# Substitutions in a minibinder for a head-tail adaptor protein

The target is a head-tail adaptor protein from Bacillaceae.

Target sequence: MMYLRQGKSSVEIGELRTKIDICVEGTEIDRKNGIQKTVYNSILTTRAKVIGESGKAFLGADRELHQVRKRVFLRKRRNLQLTEKHFIRLEDGYVYKIYSLNEYDVMFNELLLQRIEQ

Starting binder: SELEKEYLNADFPPMDPVVVYFANHLVEEGFSEEEAVELAIEFYDIMKELAKKGAKEYMKKGISANEFEDEFFIYMLKKFKKYLEEKKKEKQ

Backbone model:
Amino acid sequence: MMYLRQGKSSVEIGELRTKIDICVEGTEIDRKNGIQKTVYNSILTTRAKVIGESGKAFLGADRELHQVRKRVFLRKRRNLQLTEKHFIRLEDGYVYKIYSLNEYDVMFNELLLQRIEQ
Amino acid sequence: SELEKEYLNADFPPMDPVVVYFANHLVEEGFSEEEAVELAIEFYDIMKELAKKGAKEYMKKGISANEFEDEFFIYMLKKFKKYLEEKKKEKQ
Repeated sequence: MMYLRQGKSSVEIGELRTKIDICVEGTEIDRKNGIQKTVYNSILTTRAKVIGESGKAFLGADRELHQVRKRVFLRKRRNLQLTEKHFIRLEDGYVYKIYSLNEYDVMFNELLLQRIEQ
Repeated sequence: SELEKEYLNADFPPMDPVVVYFANHLVEEGFSEEEAVELAIEFYDIMKELAKKGAKEYMKKGISANEFEDEFFIYMLKKFKKYLEEKKKEKQ
């Protein structure tokens, strides 16, 4: 028998409901002043399971938002190989970098995301 | 057309990952490895035929292959849950 179990819980039915954008970094030039700015262009919109690893992260009671981290389970695709050079835009409108990309099981990859400052 | 090329290149659903994934679920639910693989292959064959029909309908509506794949994948997970419950009842 081929390897049938990876010792991890399956992604459950109904959990793949969140639309996400897989993006690549690009640049745009502001026509008014010629200044170059970083933009993130969607190459694929897909559904995934998204889990917040923590809510707001605080250093001290009067500080908000240091980093927002997300854990994303995304279906493997033969026509798209994700790398740490890809970025993820979530429903909150923020862009996240992929700081960890791991195989979770035969069907899903696991992405650990960190919000980038925009 | 570019849309027709998208659907032809999709290779969906992929047999080996689907069979392994659902066979693992069946083993977790108490089926033997041989039963689990046989049932997962049967399930895959059903899903493959439904995907062919669904792809034709979605393509006629101008829906991208990626959107079809995402929706069909969710549908397949739902159908497997029902399939699993039916097979568990038949076994017990």

Every structure and outcome here is a computed prediction, with no binding measured.

## Variant 1

Q: Is changing the binder's proline 17 to aspartate predicted to be better, worse or a tie?

A: Better, and it becomes the reference, the design we build on. Both side chains only graze target Val106 and Met107, so local contacts offer little explanation. Nearby, binder Phe12 gains a backbone hydrogen bond to target Arg78.

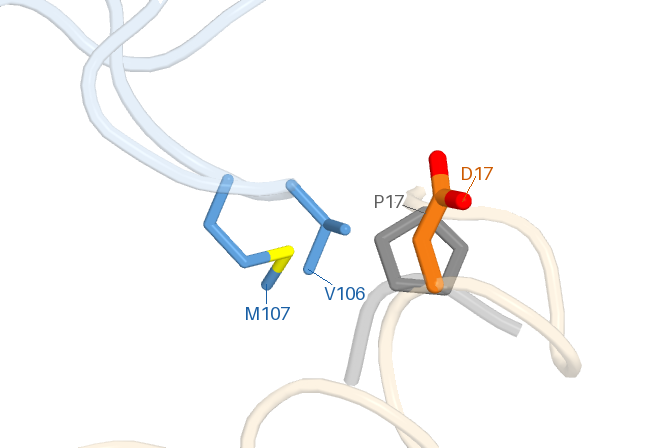
Proline 17 to aspartate beside Val106 and Met107, with the old side chain gray, the new one orange and target residues blue. In every panel, a dashed line is a polar contact in that particular model; only those that persist from model to model count as bonds in the text.

## Variant 2

Q: With histidine 25 to lysine and leucine 77 to glycine, would predicted binding stay the same?

A: No, it increases, and both substitutions carry forward. Lys25 keeps the hydrogen bond to target Ser10, and its positive charge adds a salt bridge to target Glu12. Gly77 gives up packing against target Ile13 and Leu16, but binder Tyr21 and Phe22 now meet that isoleucine, perhaps using the vacated space.

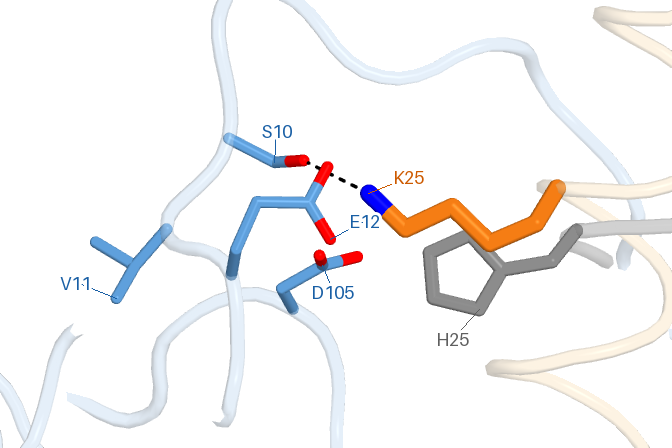
Histidine 25 to lysine, with target Ser10 and Glu12.

## Variant 3

Q: What would you expect from valine 19 to glutamine, asparagine 24 to serine and aspartate 70 to serine?

A: Much weaker predicted binding, with no reliable placement of the binder. Val19 and Asn24 offer the target little, whereas Asp70 hydrogen-bonds to target Thr46 and pairs with target Arg75 and Arg77. Losing that charge is the likeliest cause.

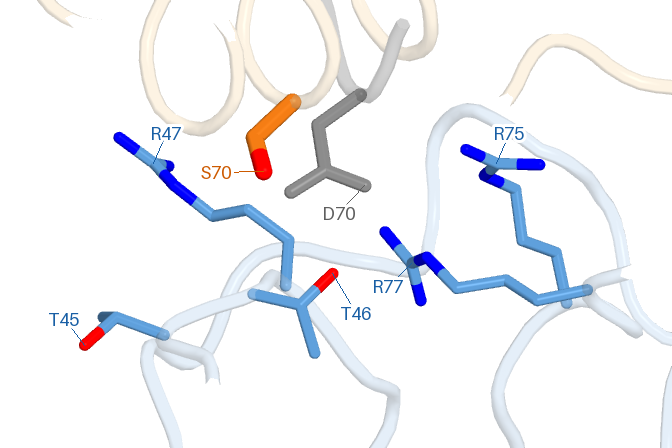
Aspartate 70 to serine, with target Thr46, Arg75 and Arg77.

## Variant 4

Q: Does aspartate 11 to proline, with alanine 23 to valine, enhance predicted binding?

A: No, it greatly reduces it. Asp11 forms a salt bridge with target Arg78 and hydrogen bonds to the backbone there and at Asn79. Proline can do neither and merely rests against Asn79. Position 23 contributes little contact either way.

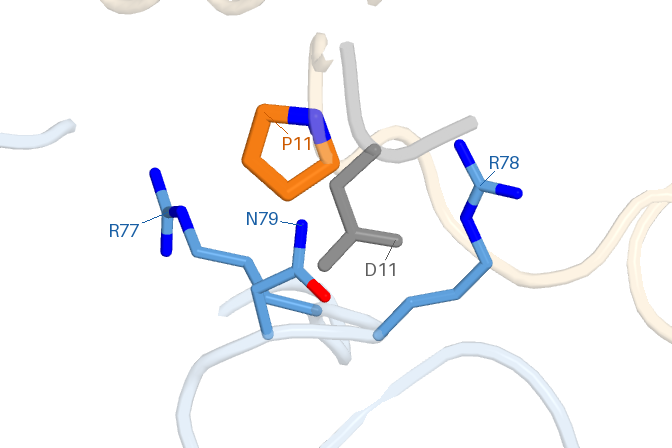
Aspartate 11 to proline, with target Arg77, Arg78 and Asn79.

## Variant 5

Q: What happens to modelled affinity with aspartate 11 to threonine and valine 20 to glutamate?

A: It falls sharply. Uncharged Thr11 loses hold of the target's Arg78 loop, suggesting that a hydroxyl cannot replace the carboxylate. Glu20 keeps valine's contact with target Val106 but loses target Met2.

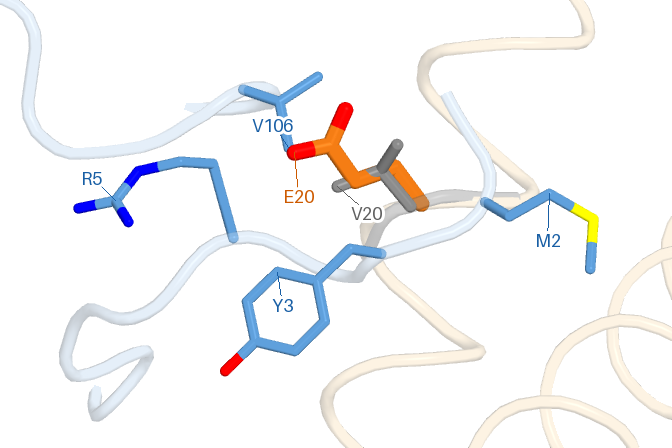
Valine 20 to glutamate, with target Met2 and Val106.

## Variant 6

Q: Better, worse or a tie: what is the prediction for phenylalanine 12 to leucine?

A: Worse. The backbone hydrogen bond to target Arg78 survives, but neighboring binder Asp11 loses its bonds to the target backbone at Arg78 and Asn79. In this setting, the ring may help position the binder's loop.

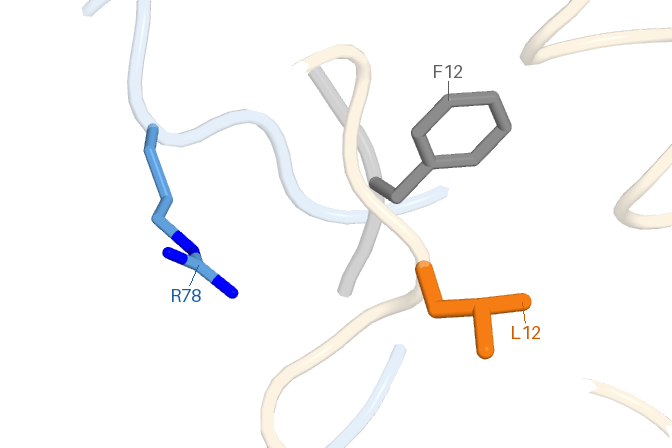
Phenylalanine 12 to leucine, with target Arg78.

## Variant 7

Q: Would modelled binding be unchanged by aspartate 11 to asparagine, proline 13 to leucine and glutamate 71 to arginine?

A: No, it drops steeply. Asn11 has aspartate's shape yet only brushes the target, hinting that charge matters for holding target Arg78. Leu13 retains the packing against target Met107, while Arg71 loses a glancing contact with target Arg47.

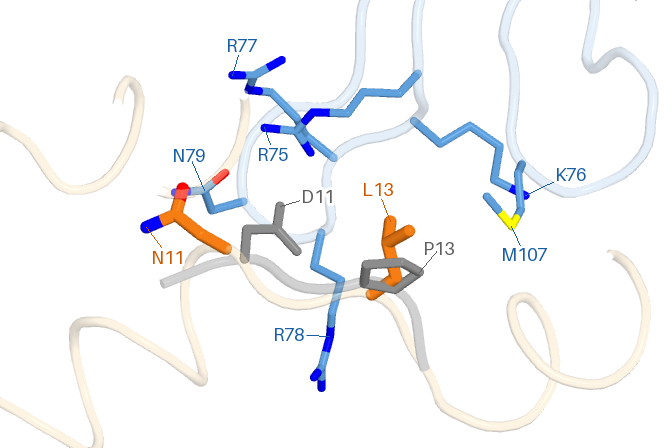
Aspartate 11 to asparagine and proline 13 to leucine, with target Arg78, Asn79 and Met107.

## Variant 8

Q: What would you expect aspartate 17 to leucine and asparagine 24 to threonine to do?

A: They greatly weaken predicted binding. In the reference, Asp17 now pairs with target Lys76. Leucine trades that salt bridge for packing against target Val106 and Met107, apparently a poor exchange. Thr24 loses faint contacts with target Leu4 and Arg5.

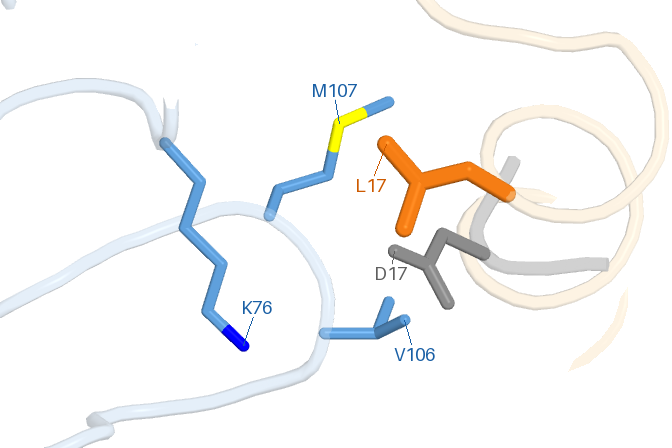
Aspartate 17 to leucine, with target Lys76, Val106 and Met107.

## Variant 9

Q: Do asparagine 66 to tryptophan and aspartate 70 to arginine enhance computed binding?

A: No, they cut it severely. Both original residues engage target Arg75 and Arg77. Bulky Trp66 instead lies against target Lys19 and Thr45, and Arg70 against target Arg17 and Arg47. The reversed charge is probably repelled by its former partners.

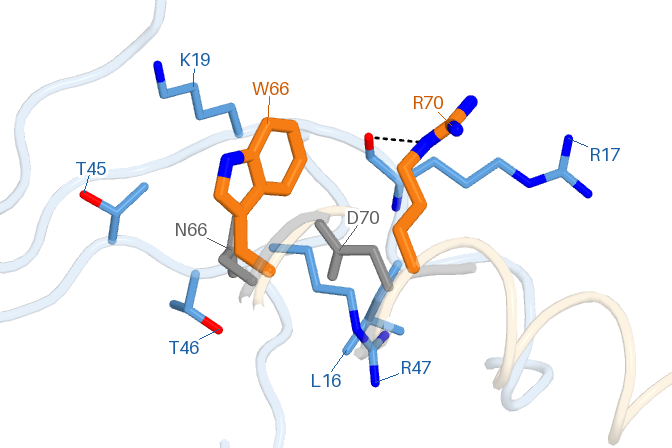
Asparagine 66 to tryptophan and aspartate 70 to arginine near target Arg17, Lys19, Thr45 and Arg47, with the old binder overlaid on the new pose.

## Variant 10

Q: What happens to predicted affinity with aspartate 11 to arginine, valine 19 to alanine and glutamate 69 to arginine?

A: It plunges, and the binder's position becomes uncertain. Val19 has no stable contact to lose, but Asp11 and Glu69 pair with target Arg78 and Arg75, respectively. Arginines likely turn both attractions into repulsions.

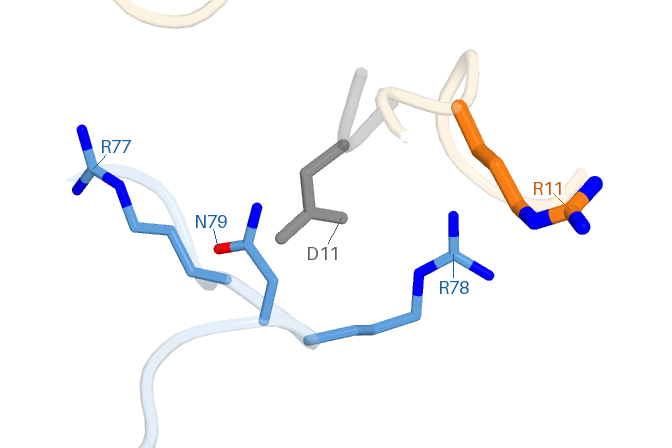
Aspartate 11 to arginine, overlaid on the earlier pose, with target Arg77, Arg78 and Asn79.

## Variant 11

Q: Would you tag alanine 10 to leucine as better, worse or a tie?

A: A predicted tie, so the reference stands. Alanine makes no lasting contact and leucine only skims target Arg78, so the larger side chain seems to bury little.

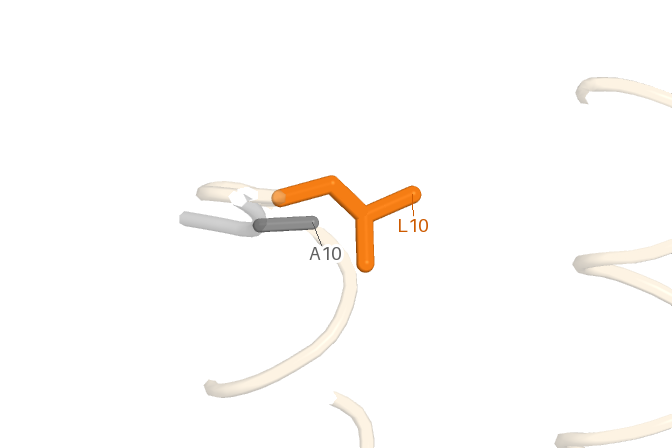
Alanine 10 to leucine, with no target residue near enough to draw.

## Variant 12

Q: If glutamate 33 to arginine and phenylalanine 73 to tryptophan were the only differences, would predicted binding hold?

A: No, it decreases greatly. Phe73 nestles among target Ile13, Leu16, Arg75, Met107 and Phe108. Tryptophan loses Leu16 and Phe108, suggesting that its larger ring fits this mostly hydrophobic patch poorly. Arg33 also gives up glutamate's contact with target Leu4.

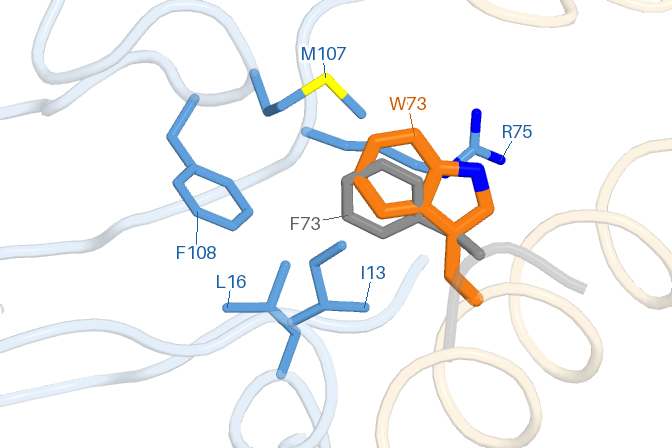
Phenylalanine 73 to tryptophan, with target Ile13, Leu16, Met107 and Phe108.

## Variant 13

Q: What do you expect of aspartate 11 to valine with valine 19 to isoleucine?

A: Far weaker modelled binding. Position 19 makes no stable target contact either way. Nonpolar Val11 cannot reproduce aspartate's bonds to target Arg78 and Asn79, which probably explains the loss.

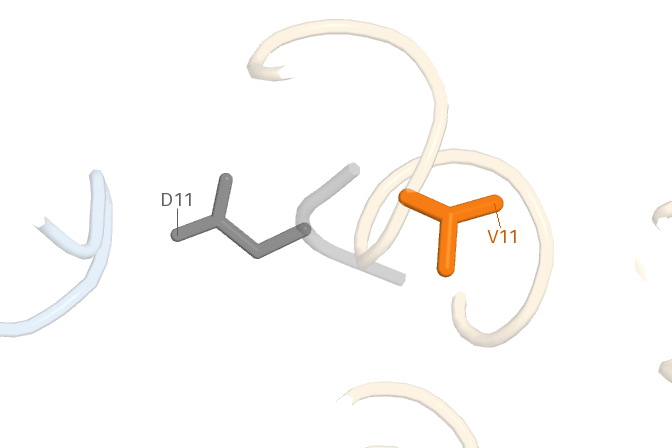
Aspartate 11 to valine, with the old binder overlaid on the new pose and no target residue near enough to draw.

## Variant 14

Q: Does isoleucine 74 to lysine enhance predicted binding?

A: No, it reduces it sharply. Isoleucine lies against target Arg47, while lysine leaves it and just reaches target Ile13. A hydrophobic group can cover an arginine's carbon chain, whereas a positive one is presumably repelled.

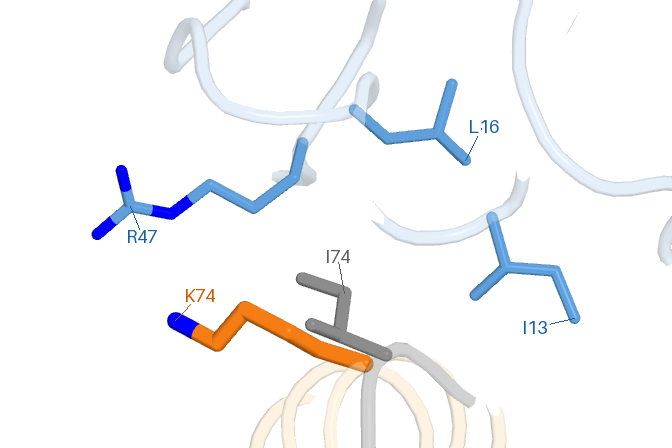
Isoleucine 74 to lysine, with target Ile13, Leu16 and Arg47.

## Variant 15

Q: How does computed affinity respond to aspartate 17 to proline, valine 20 to isoleucine and isoleucine 41 to threonine?

A: It falls. Restoring proline removes the salt bridge to target Lys76, a plausible cause given the first variant. Ile20 keeps target Val106 but loses target Met2, and position 41 has no persistent contact before or after.

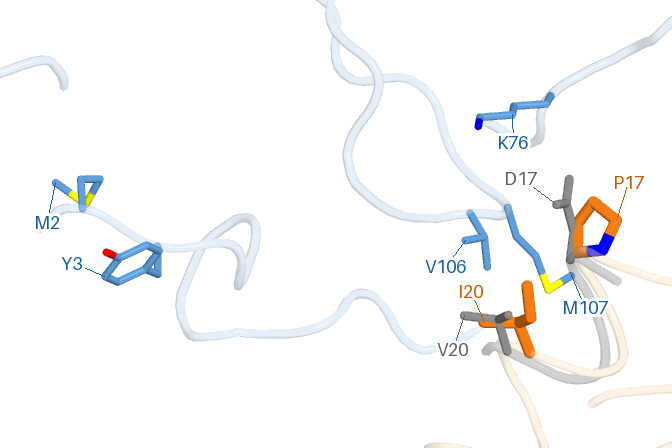
Aspartate 17 to proline and valine 20 to isoleucine, with target Met2, Lys76 and Val106.

## Variant 16

Q: Better, worse or a tie for alanine 10 to leucine, phenylalanine 12 to leucine and methionine 15 to lysine?

A: Better in the prediction, and all three enter the reference. The contacts do not explain why: positions 10 and 15 still have no stable partner, and position 12 keeps its backbone bond to target Arg78. Alone, Leu10 ties and Leu12 does worse, so Lys15 or the combination may be responsible.

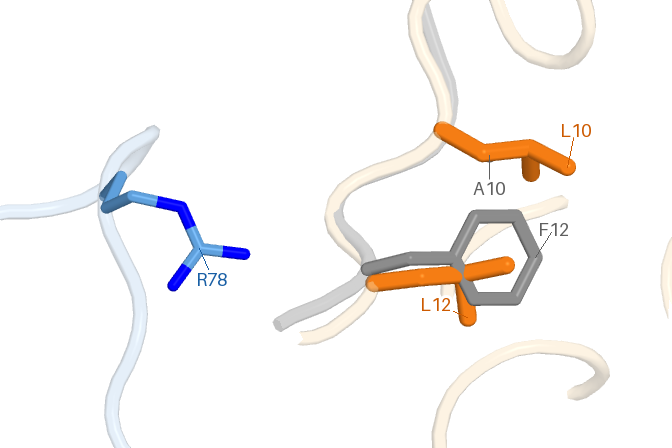
Alanine 10 to leucine and phenylalanine 12 to leucine, with target Arg78.

## Variant 17

Q: Would predicted binding stay level with proline 13 to alanine, alanine 23 to proline and glutamate 33 to glutamine?

A: No, it drops heavily. Ala13 loses proline's packing against target Met107, and binder Asp11 loses hydrogen bonds to the target backbone. Positions 23 and 33 lack stable target contacts in both designs, though Pro23 may distort its helix.

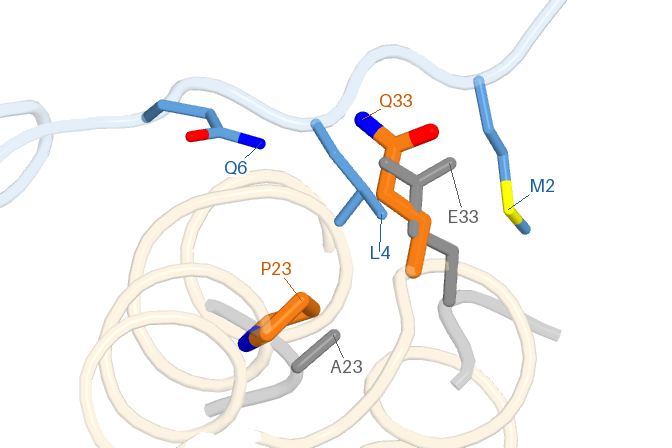
Alanine 23 to proline and glutamate 33 to glutamine, with target Met2, Leu4 and Gln6.

## Variant 18

Q: What would you expect from proline 13 to glutamate, asparagine 66 to methionine and glutamate 69 to asparagine?

A: Much weaker predicted binding. Glu13 loses target Met107. Met66 still touches target Leu44 but lacks asparagine's hydrogen bonds to target Thr45, Arg75 and Arg77. Asn69 replaces the salt bridge to Arg75 with a backbone hydrogen bond. Any of these losses could contribute.

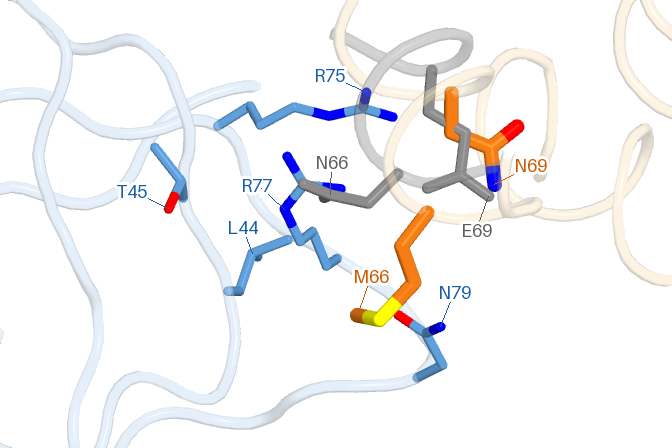
Asparagine 66 to methionine and glutamate 69 to asparagine, with target Leu44, Thr45, Arg75 and Arg77.

## What the predictions favor

The best design is variant 16, predicted to be far better than the start. It carries Leu10, Leu12, Lys15, Asp17, Lys25 and Gly77.

Final binder: SELEKEYLNLDLPPKDDVVVYFANKLVEEGFSEEEAVELAIEFYDIMKELAKKGAKEYMKKGISANEFEDEFFIYMGKKFKKYLEEKKKEKQ

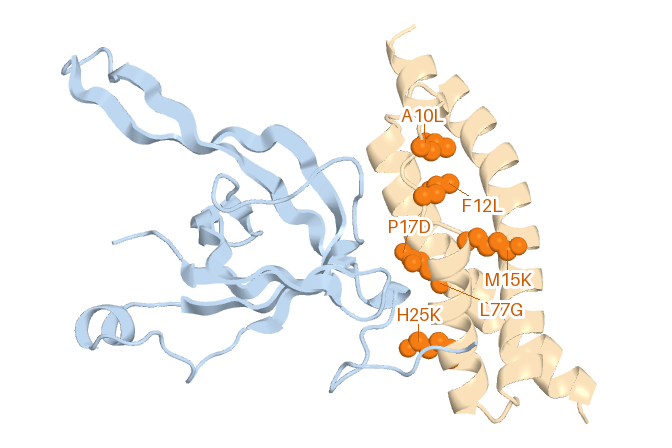
The final complex, with the target pale blue, the binder pale orange and substituted side chains as orange spheres.

The predictions favor acidic binder residues facing the target's basic stretch: Asp11 at Arg78, Asp17 at Lys76, Glu69 at Arg75, and Asp70 at Arg75 and Arg77. Binder Asn66 adds hydrogen bonds there, while positive Lys25 suits target Glu12.

They also favor well-fitted hydrophobic packing. Binder Tyr21, Phe22 and Phe73 set aromatic rings against target Ile13 and Met107, while binder Pro13, Val20 and Ile74 meet target Met107, Val106 and Arg47, respectively.

They disfavor lysine at binder position 74. From combined substitutions, and so less certainly, they also argue against replacing Asp11, removing or reversing the other acidic charges named above, giving up Asn66's hydrogen bonds, or enlarging Phe73.